User: My target is a PadR family transcriptional regulator from Methanobrevibacter: MSDEIDNDFSDTEYVNHIMNKENKTIVNGFTHLLILWFLSKEDLHGYALMKRLNEFFSPQIECGFVKKVSSSKIYPILSDMEEYKIIEGEWKVQSSKNIKVYHLTNRGELILEDISKKIQYVYSIKNPLWQEFFQDIFKGSNGK

The starting antibody Fv is: VH: EVQLVESGGGLIQPGGSLRLSCAASGLTIRDSHMSWVRQAPGKGLEWVSVIYDPFDIHYADSVKGRFTISRDNSKNTLYLQMNSLRAEDTAVYYCARLGRGFLSWGQGTLVTVSS VL: DIQMTQSPSSLSASVGDRVTITCQASQDVDDDVNWYQQKPGKAPKLLIYDADSLHTGVPSRFSGSGSGTDFTFTISSLQPEDIATYYCQQTDDDIFTFGQGTRLEIK

This is the structural model for those sequences.
């Protein structure tokens, strides 16, 4: 009979549903970090950022772990980042076309540095429980 | 405050052409992602086209090859050029500003394609 | 193309009732679903974006939930001014498919 799990899922479908939910959350957080990182290296317009994101995720997209980033997904993110003054867009004329080119602001640079330092700290943690977690999840107990 | 005013609708025979305009105030068309959405009389909403920038334009399959979205930044106006019109193109046409959804809408302009 | 199927196509309810409208996508659209209200003779108005986020200025009696393929829109206590047609819309790709709409009437 109806249980509290989303109706009509098989065990395999339930596992896939949960895994996709967790992967989506991670990809969304990574997308903001990646935009900051791409813009720390060069100024880019939105279409170019979308292509860079899809190139970065292409292995995961090809095997179905991650969805391709579309314009409908990236432009709201860029709009939010611009509203919070994390990035800034300037209109430039290129071959008779107007394109909006983004650059990382000072605030954006500081945010990227802060996130990077926090990630590096977590990676360097020597607490045994953390090291066991990294070994089991990221390296696999099976060794291959 | 954002205002979008569509114009250019009317009665046209099948196979004809029509250009819709959407004059904007309270926003800059160049800096905005803009869309056309239509609604046949008594029917639901149907997305038609979106322009993010000159390199990133999309169309519904039902209008691809017949309709062209464009804008004139000097007039702060969005356009929809509609060619080879068909009876099923009869609808109220809205222009809308795209953000986290269609945030601002015009009042719509009626296009009737009939013999 | 991604299809969005709303249920019911119409419903009547009394002021104060809890109203629920569902929308089903033909494939996984994450949480990329919006809800719109359209009153007779007017343009649509955005209520909910990204499945469960309330748009600025929208009353708190409106809410949304769901992810993947199954989405729900709820009015916790129906008011007379909520007479409208309600549409879901997916934004997971650049096609922006709308559901067919749900007409809501007061008994």
């Amino acid at each position: 009979m109806s249980d509290e799990i989303d109706n009509d899922f098989s065990d395999t479908e339930y596992v896939n549903h949960i895994m996709n939910k967790e992967n989506k959350t991670i990809v969304n957080g990574f997308t903001h970090l990646l935009i900051l990182w791409f813009l720390s290296k060069e100024d880019l317009h939105g279409y170019a950022l979308m292509k860079r994101l899809n190139e970065f995720f292409s292995p995961q997209i090809e095997c179905g772990f991650v969805k391709k980033v579309s314009s409908s997904k990236i432009y709201p993110i860029l709009s939010d980042m611009e509203e919070y003054k994390i990035i800034e867009g300037e209109w430039k004329v290129q071959s008779s076309k107007n394109i909006k080119v983004y650059h990382l602001t000072n605030r954006g640079e500081l945010i990227l540095e802060d996130i990077s330092k926090k990630i590096q700290y977590v990676y360097s943690i020597k607490n045994p429980l953390w090291q066991e977690f990294f070994q089991d999840i990221f390296k696999g107990s099976n060794g291959k | 405050e954002v205002q979008l005013v569509e114009s250019g609708g009317g009665l046209i025979q099948p196979g004809g052409s029509l250009r819709l305009s959407c004059a904007a105030s309270g926003l800059t068309i160049r800096d905005s992602h803009m869309s056309w959405v239509r609604q046949a009389p008594g029917k639901g909403l149907e997305w038609v086209s979106v322009i993010y920038d000159p390199f990133d334009i999309h169309y519904a399959d039902s209008v691809k090859g017949r309709f062209t979205i464009s804008r004139d930044n000097s007039k702060n106006t969005l356009y929809l050029q509609m060619n080879s019109l068909r009876a099923e193109d009869t609808a109220v046409y809205y222009c809308a500003r795209l953000g986290r959804g269609f945030l601002s809408w015009g009042q719509g302009t009626l296009v009737t394609v009939s013999s | 193309d991604i299809q969005m199927t709303q249920s019911p196509s119409s419903l009547s309810a009394s002021v104060g009732d809890r109203v629920t409208i569902t929308c089903q996508a033909s494939q996984d659209v994450d949480d990329d679903v919006n809800w719109y209200q359209q009153k007779p003779g007017k343009a649509p108005k955005l209520l909910i974006y990204d499945a469960d986020s309330l748009h600025t200025g929208v009353p708190s009696r409106f809410s949304g939930s769901g992810s993947g393929t199954d989405f729900t829109f709820t009015i916790s206590s129906l008011q007379p001014e909520d007479i409208a047609t309600y549409y879901c819309q997916q934004t997971d790709d650049d096609i922006f498919t709308f559901g067919q709409g749900t007409r809501l009437e007061i008994k």

How does it sit?

Reply: All structures and binding effects here are computed, not measured. Numbering is sequential along each chain; HC and LC mark the binder's heavy and light chains.

Acidic LC loops face target Lys24, Lys67 and Lys73 and hydrogen-bond with target Ser70 through Ser72. The HC rests against target Tyr75, Trp91, Lys97 and Ile99.

User: The first trial combines HC H33L with LC D28E and D94Y. The original residues respectively touch target Tyr75, pair with Lys67, and hydrogen-bond to the Ser71 and Ser72 backbone. Do these swaps compromise binding?

Reply: Yes, predicted binding falls sharply. No reliable pose emerges, so no single swap can be blamed.

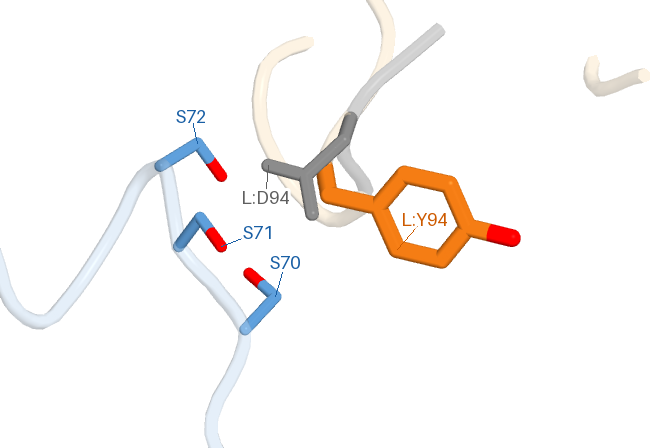
LC D94Y near target Ser70, Ser71 and Ser72, with the old side chain gray, the new orange and the target blue. In every panel, a dashed line is a polar contact in that particular model; the text goes by what most predictions agree on, which may be fewer bonds.

User: HC Arg30 touches target Trp91, while LC Asp30 and Asp31 pair with the three LC-facing lysines. Does HC R30G with LC D30E and D31H hurt binding?

Reply: No, predicted binding is essentially unchanged, so the start remains the working design. LC Glu30 keeps the salt bridge to target Lys73. The other two bridges and most of HC position 30's packing disappear, suggesting they are dispensable.

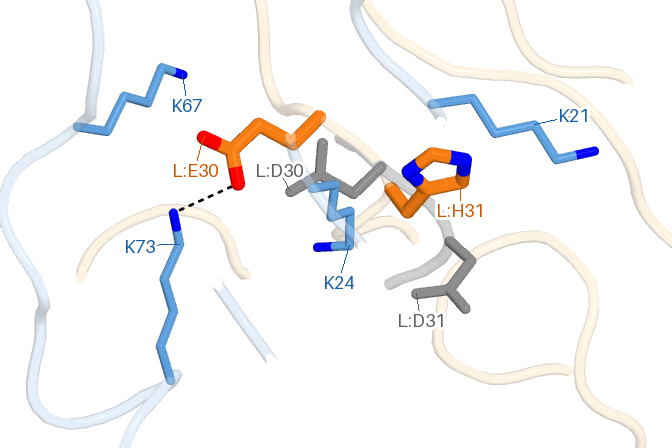
LC D30E and D31H near target Lys24, Lys67 and Lys73.

User: HC Asp31 hydrogen-bonds to target Trp91, LC Asp92 pairs with target Lys67 and Lys73, and LC Asp94 holds the serine backbone. Tell me whether HC D31Q with LC D92T and D94G gains or loses affinity.

Reply: It loses predicted affinity heavily, with no dependable pose. Removing two LC anchors may explain this, though the swaps aren't separated.

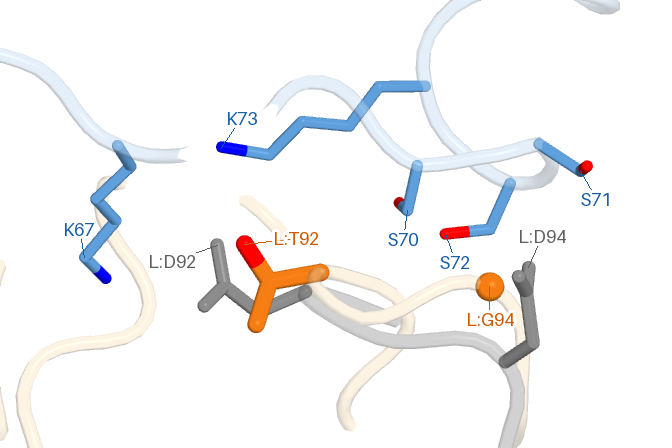
LC D92T and D94G, laid onto the earlier design's pose, near target Lys67, Ser71, Ser72 and Lys73.

User: LC Asp32 forms a salt bridge with target Lys73. Is LC D32Y likely to be harmful?

Reply: No, it is predicted to be beneficial and joins the working design. The ring lies against target Lys24 and Lys73, and LC Asp92 gains a hydrogen bond to the latter. Packing along the lysines' hydrocarbon stems may outweigh the lost charge pairing.

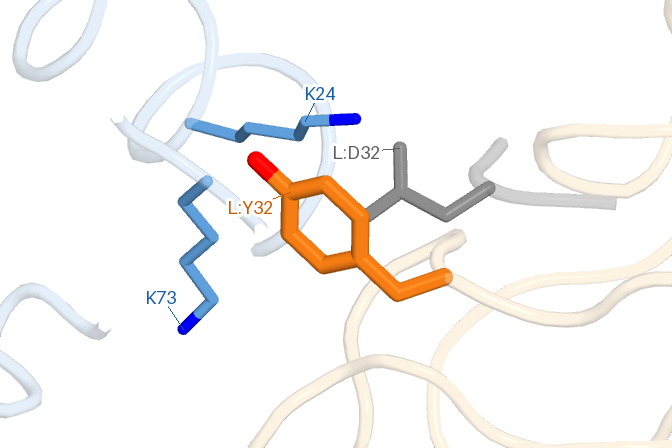
LC D32Y beside target Lys24 and Lys73.

User: HC Tyr52 touches target Ser71 and Tyr75 and hydrogen-bonds to the Ser72 backbone. Weaker or stronger with HC Y52F?

Reply: Neither, as modelled, so tyrosine stays. Phenylalanine touches all three residues, suggesting the ring matters more than the hydroxyl.

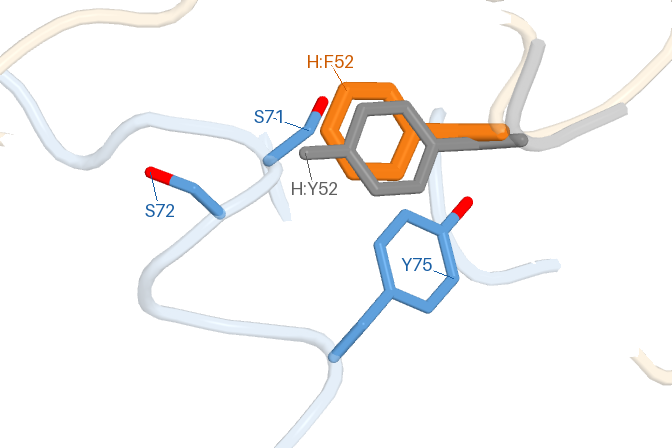
HC Y52F beside target Ser71, Ser72 and Tyr75.

User: HC Pro54 touches target Lys97, and LC Asp31 pairs with target Lys24. Assess whether HC P54D with LC D31G is likely to gain or lose affinity.

Reply: Likely neither; predicted affinity holds, and the pair is set aside. HC Asp54 adds hydrogen bonds to the target's Asn98 backbone, while LC Gly31 gives up the salt bridge. The effects may cancel, or both be small.

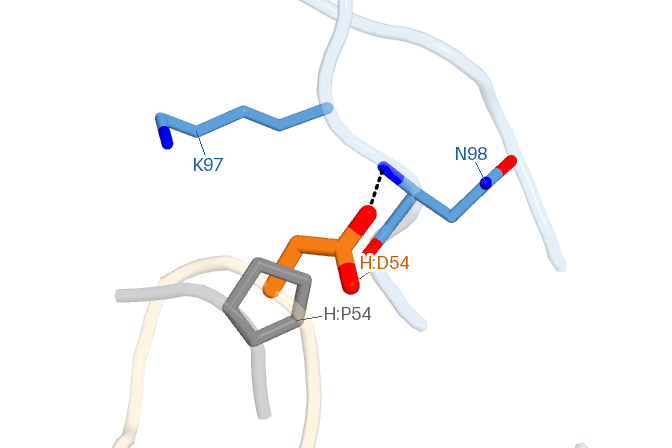
HC P54D beside target Lys97 and Asn98.

User: HC Gly99 has no lasting target contact. Does HC G99H compromise binding relative to the working design?

Reply: Yes, predicted binding weakens, so glycine stays. Histidine finds no lasting contact either, while HC Tyr52 loses its hydrogen bond and HC Arg100 leaves target Pro76. Other contacts form, but the added bulk may disturb the loop.

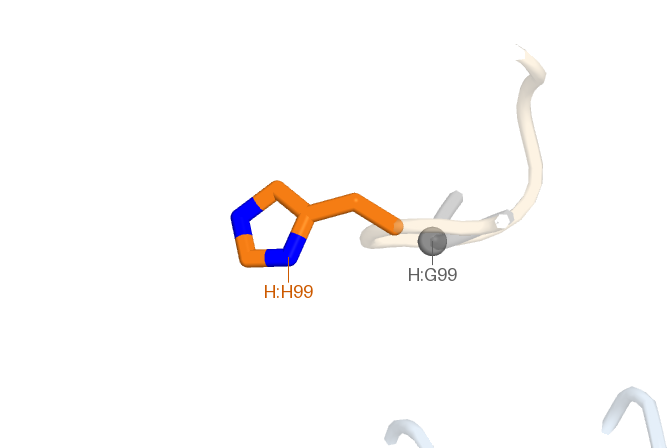
HC G99H, with no target residue close enough to draw.

User: HC Phe55 touches target Lys97 and Ile99, LC Asp28 pairs with target Lys67, and LC Tyr32 lies against target Lys24 and Lys73. Does HC F55H with LC D28P and Y32D hurt?

Reply: Yes, it hurts predicted binding and is dropped. HC His55 loses target Lys97, and LC Pro28 cannot form the salt bridge. LC Asp32 pairs with both its lysines, yet undoing the favorable tyrosine probably contributes to the loss.

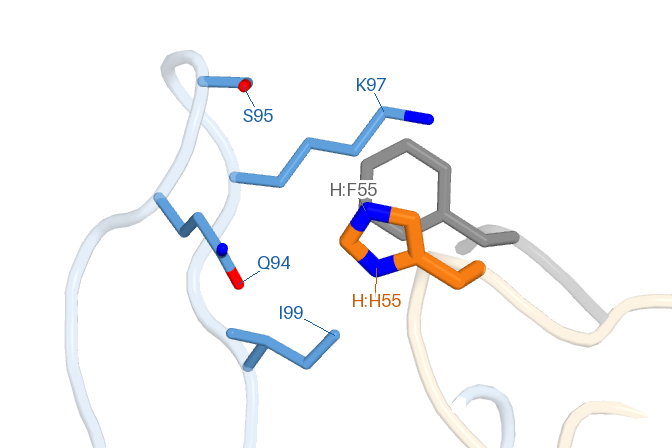
HC F55H near target Lys97 and Ile99.

User: LC Asp93 only grazes target Ser70 and Ser72. Tell me whether LC D93S gains or loses affinity.

Reply: Neither; computed affinity is about the same, and aspartate stays. Serine grazes the same residues, so the charge seems unnecessary.

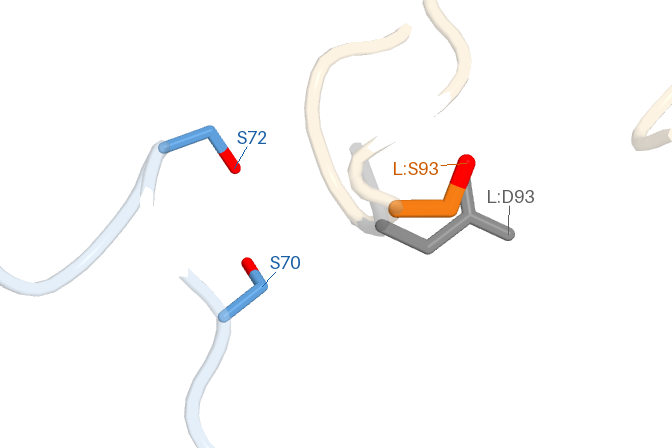
LC D93S near target Ser70 and Ser72.

User: The next trial combines HC L98T and L103Y with LC I95K, all at positions without lasting target contact. Is that likely to be harmful?

Reply: No, it is predicted to help, and all three enter the working design. None of the new residues engages the target steadily. Hydrogen bonds appear from HC Asp56 to target Tyr75 and from the LC Asp92 backbone to target Ser70, but both also appear in neutral trials, so contacts don't explain the gain.

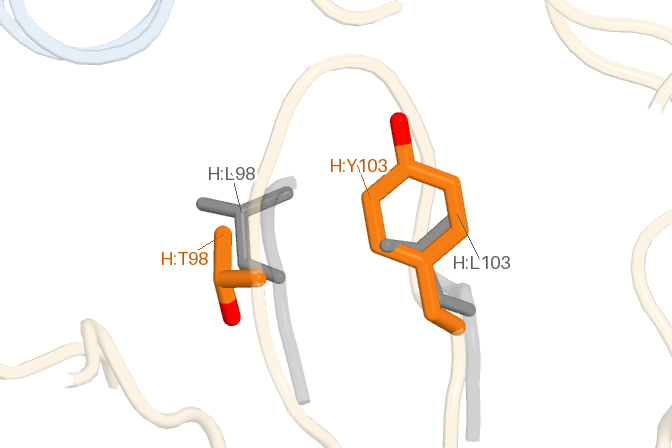
HC L98T and L103Y, with no target residue close enough to draw.

User: HC Tyr52 still sits against target Ser71 and Tyr75. Weaker or stronger with HC Y52K?

Reply: Far weaker in the prediction, with no trustworthy pose. A flexible, positive side chain probably cannot replace the ring's packing, so tyrosine stays.

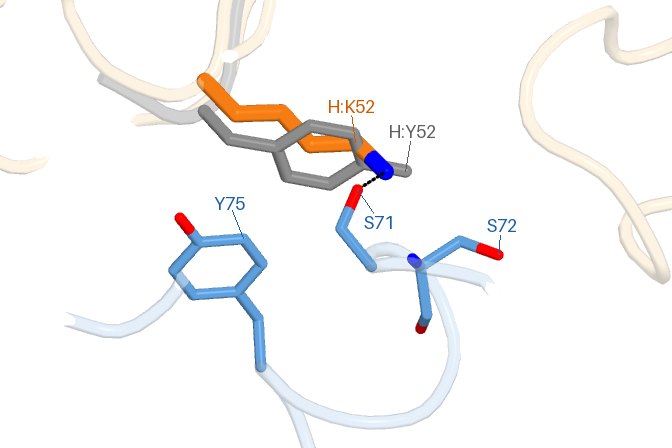
HC Y52K near target Ser71, Ser72 and Tyr75.

User: HC His33 leans on target Tyr75. Assess whether HC H33Y is likely to gain or lose affinity.

Reply: Likely neither; modelled affinity holds, and histidine stays. Tyrosine keeps that contact. HC His58 gains a hydrogen bond to target Ser71 while HC Tyr52 loses its own, perhaps an even trade.

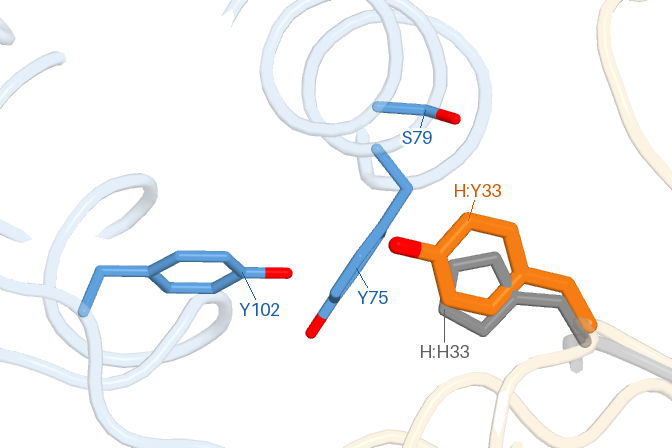
HC H33Y near target Tyr75, Ser79 and Tyr102.

User: Does HC H33Y compromise binding when combined with LC D31G, which replaces a salt-bridge partner of target Lys24?

Reply: No, it is predicted to match the working design, which stands. HC Tyr33 again meets target Tyr75, and LC Gly31 only brushes target Lys24, suggesting that bridge adds little.

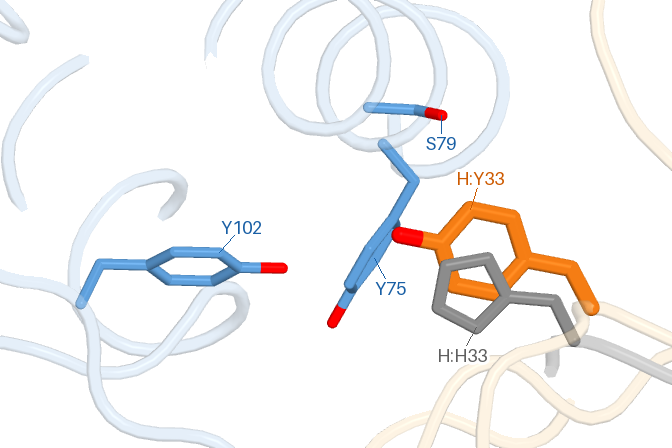
HC H33Y in this pairing, near target Tyr75, Ser79 and Tyr102.

User: HC Pro54 and Phe55 both touch target Lys97, and the latter also reaches target Ile99. Do HC P54D and F55I hurt binding?

Reply: No, they help predicted binding, and both are kept. HC Asp54 hydrogen-bonds to the target's Asn98 backbone, while HC Ile55 keeps both contacts and adds target His45. The pair may fit this strand more closely. HC P54D brings no net gain in its earlier pairing, but isoleucine is never tried alone, so credit remains shared.

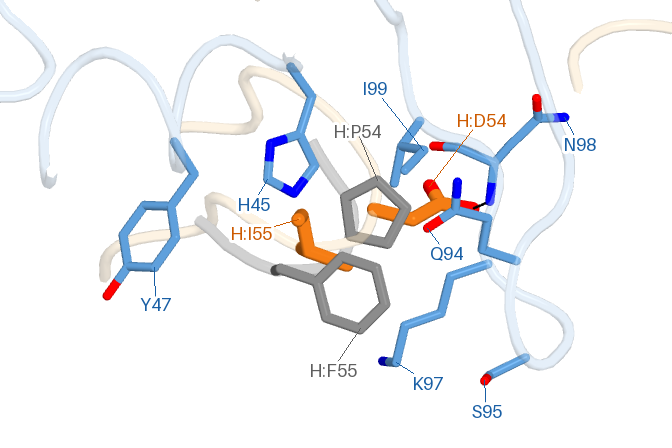
HC P54D and F55I near target His45, Lys97, Asn98 and Ile99.

User: LC Asp31 still pairs with target Lys24. Tell me whether LC D31G alone gains or loses affinity.

Reply: Neither; predicted affinity holds, and aspartate stays. Glycine loses contact, but LC Asp30 takes over the salt bridge, which may compensate.

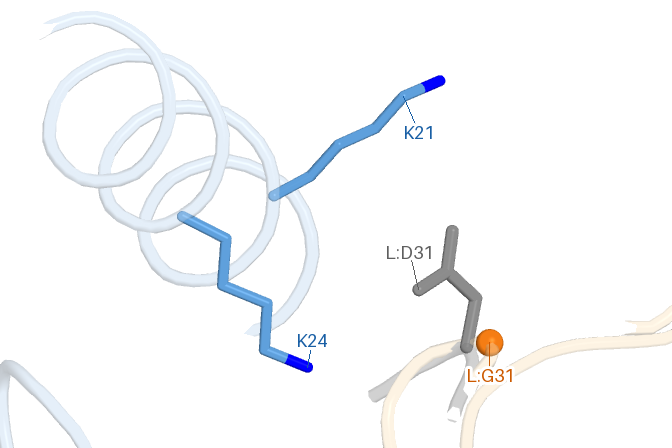
LC D31G near target Lys21 and Lys24.

User: HC Tyr52 touches target Ser71 and Tyr75, HC Arg100 meets target Pro76 and pairs with Asp80, and LC Asp52 has no lasting contact. Are HC Y52V and R100Y with LC D52E likely to be harmful?

Reply: Yes, the predicted loss is large, and no convincing pose remains. Losing the ring, the salt bridge or both could explain it.

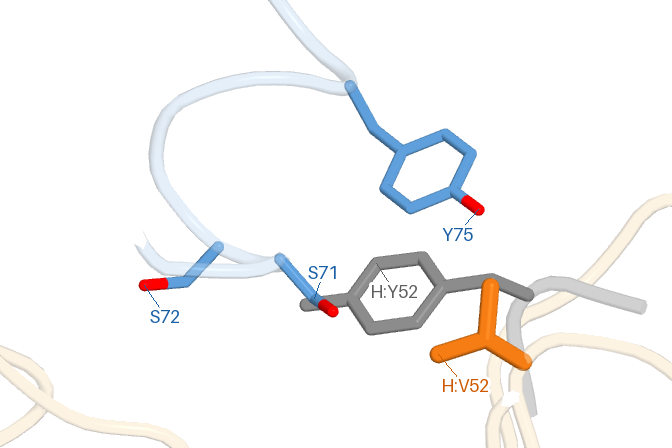
HC Y52V near target Ser71, Ser72 and Tyr75.

User: Which design comes out best overall?

Reply: The one carrying HC P54D, F55I, L98T and L103Y with LC D32Y and I95K: VH: EVQLVESGGGLIQPGGSLRLSCAASGLTIRDSHMSWVRQAPGKGLEWVSVIYDDIDIHYADSVKGRFTISRDNSKNTLYLQMNSLRAEDTAVYYCARTGRGFYSWGQGTLVTVSS VL: DIQMTQSPSSLSASVGDRVTITCQASQDVDDYVNWYQQKPGKAPKLLIYDADSLHTGVPSRFSGSGSGTDFTFTISSLQPEDIATYYCQQTDDDKFTFGQGTRLEIK

It is predicted to bind far better than the start, with moderate confidence in its interface.

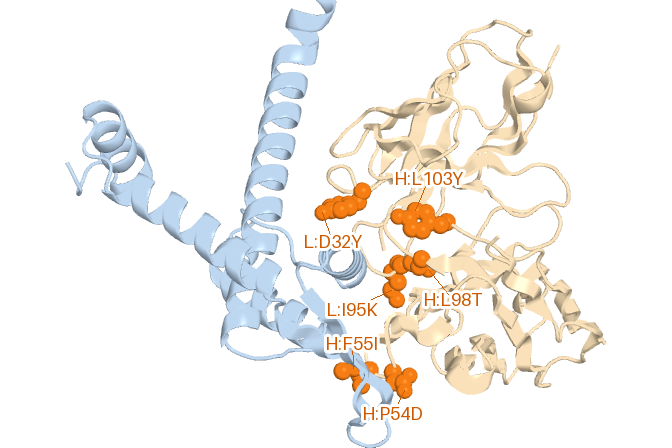
The final complex, with the target pale blue, the binder pale orange and changed side chains as orange spheres.

User: What does this target want from a binder?

Reply: The predictions favor an aromatic ring at HC 52 against target Ser71 and Tyr75, and tyrosine at LC 32 along target Lys24 and Lys73. They favor HC Asp54 with Ile55, combining backbone hydrogen bonds and hydrophobic packing at the target's Lys97 to Ile99 strand. HC Thr98, HC Tyr103 and LC Lys95 help as a group, presumably indirectly.

LC Asp92 and Asp94, facing the target's lysines and serines, and HC Arg100, facing target Asp80, look worth keeping, though that evidence comes from combined swaps. LC 31, LC 93 and HC 33 allow some variation. The predictions argue against lysine at HC 52 and against replacing HC Gly99 with something as bulky as histidine.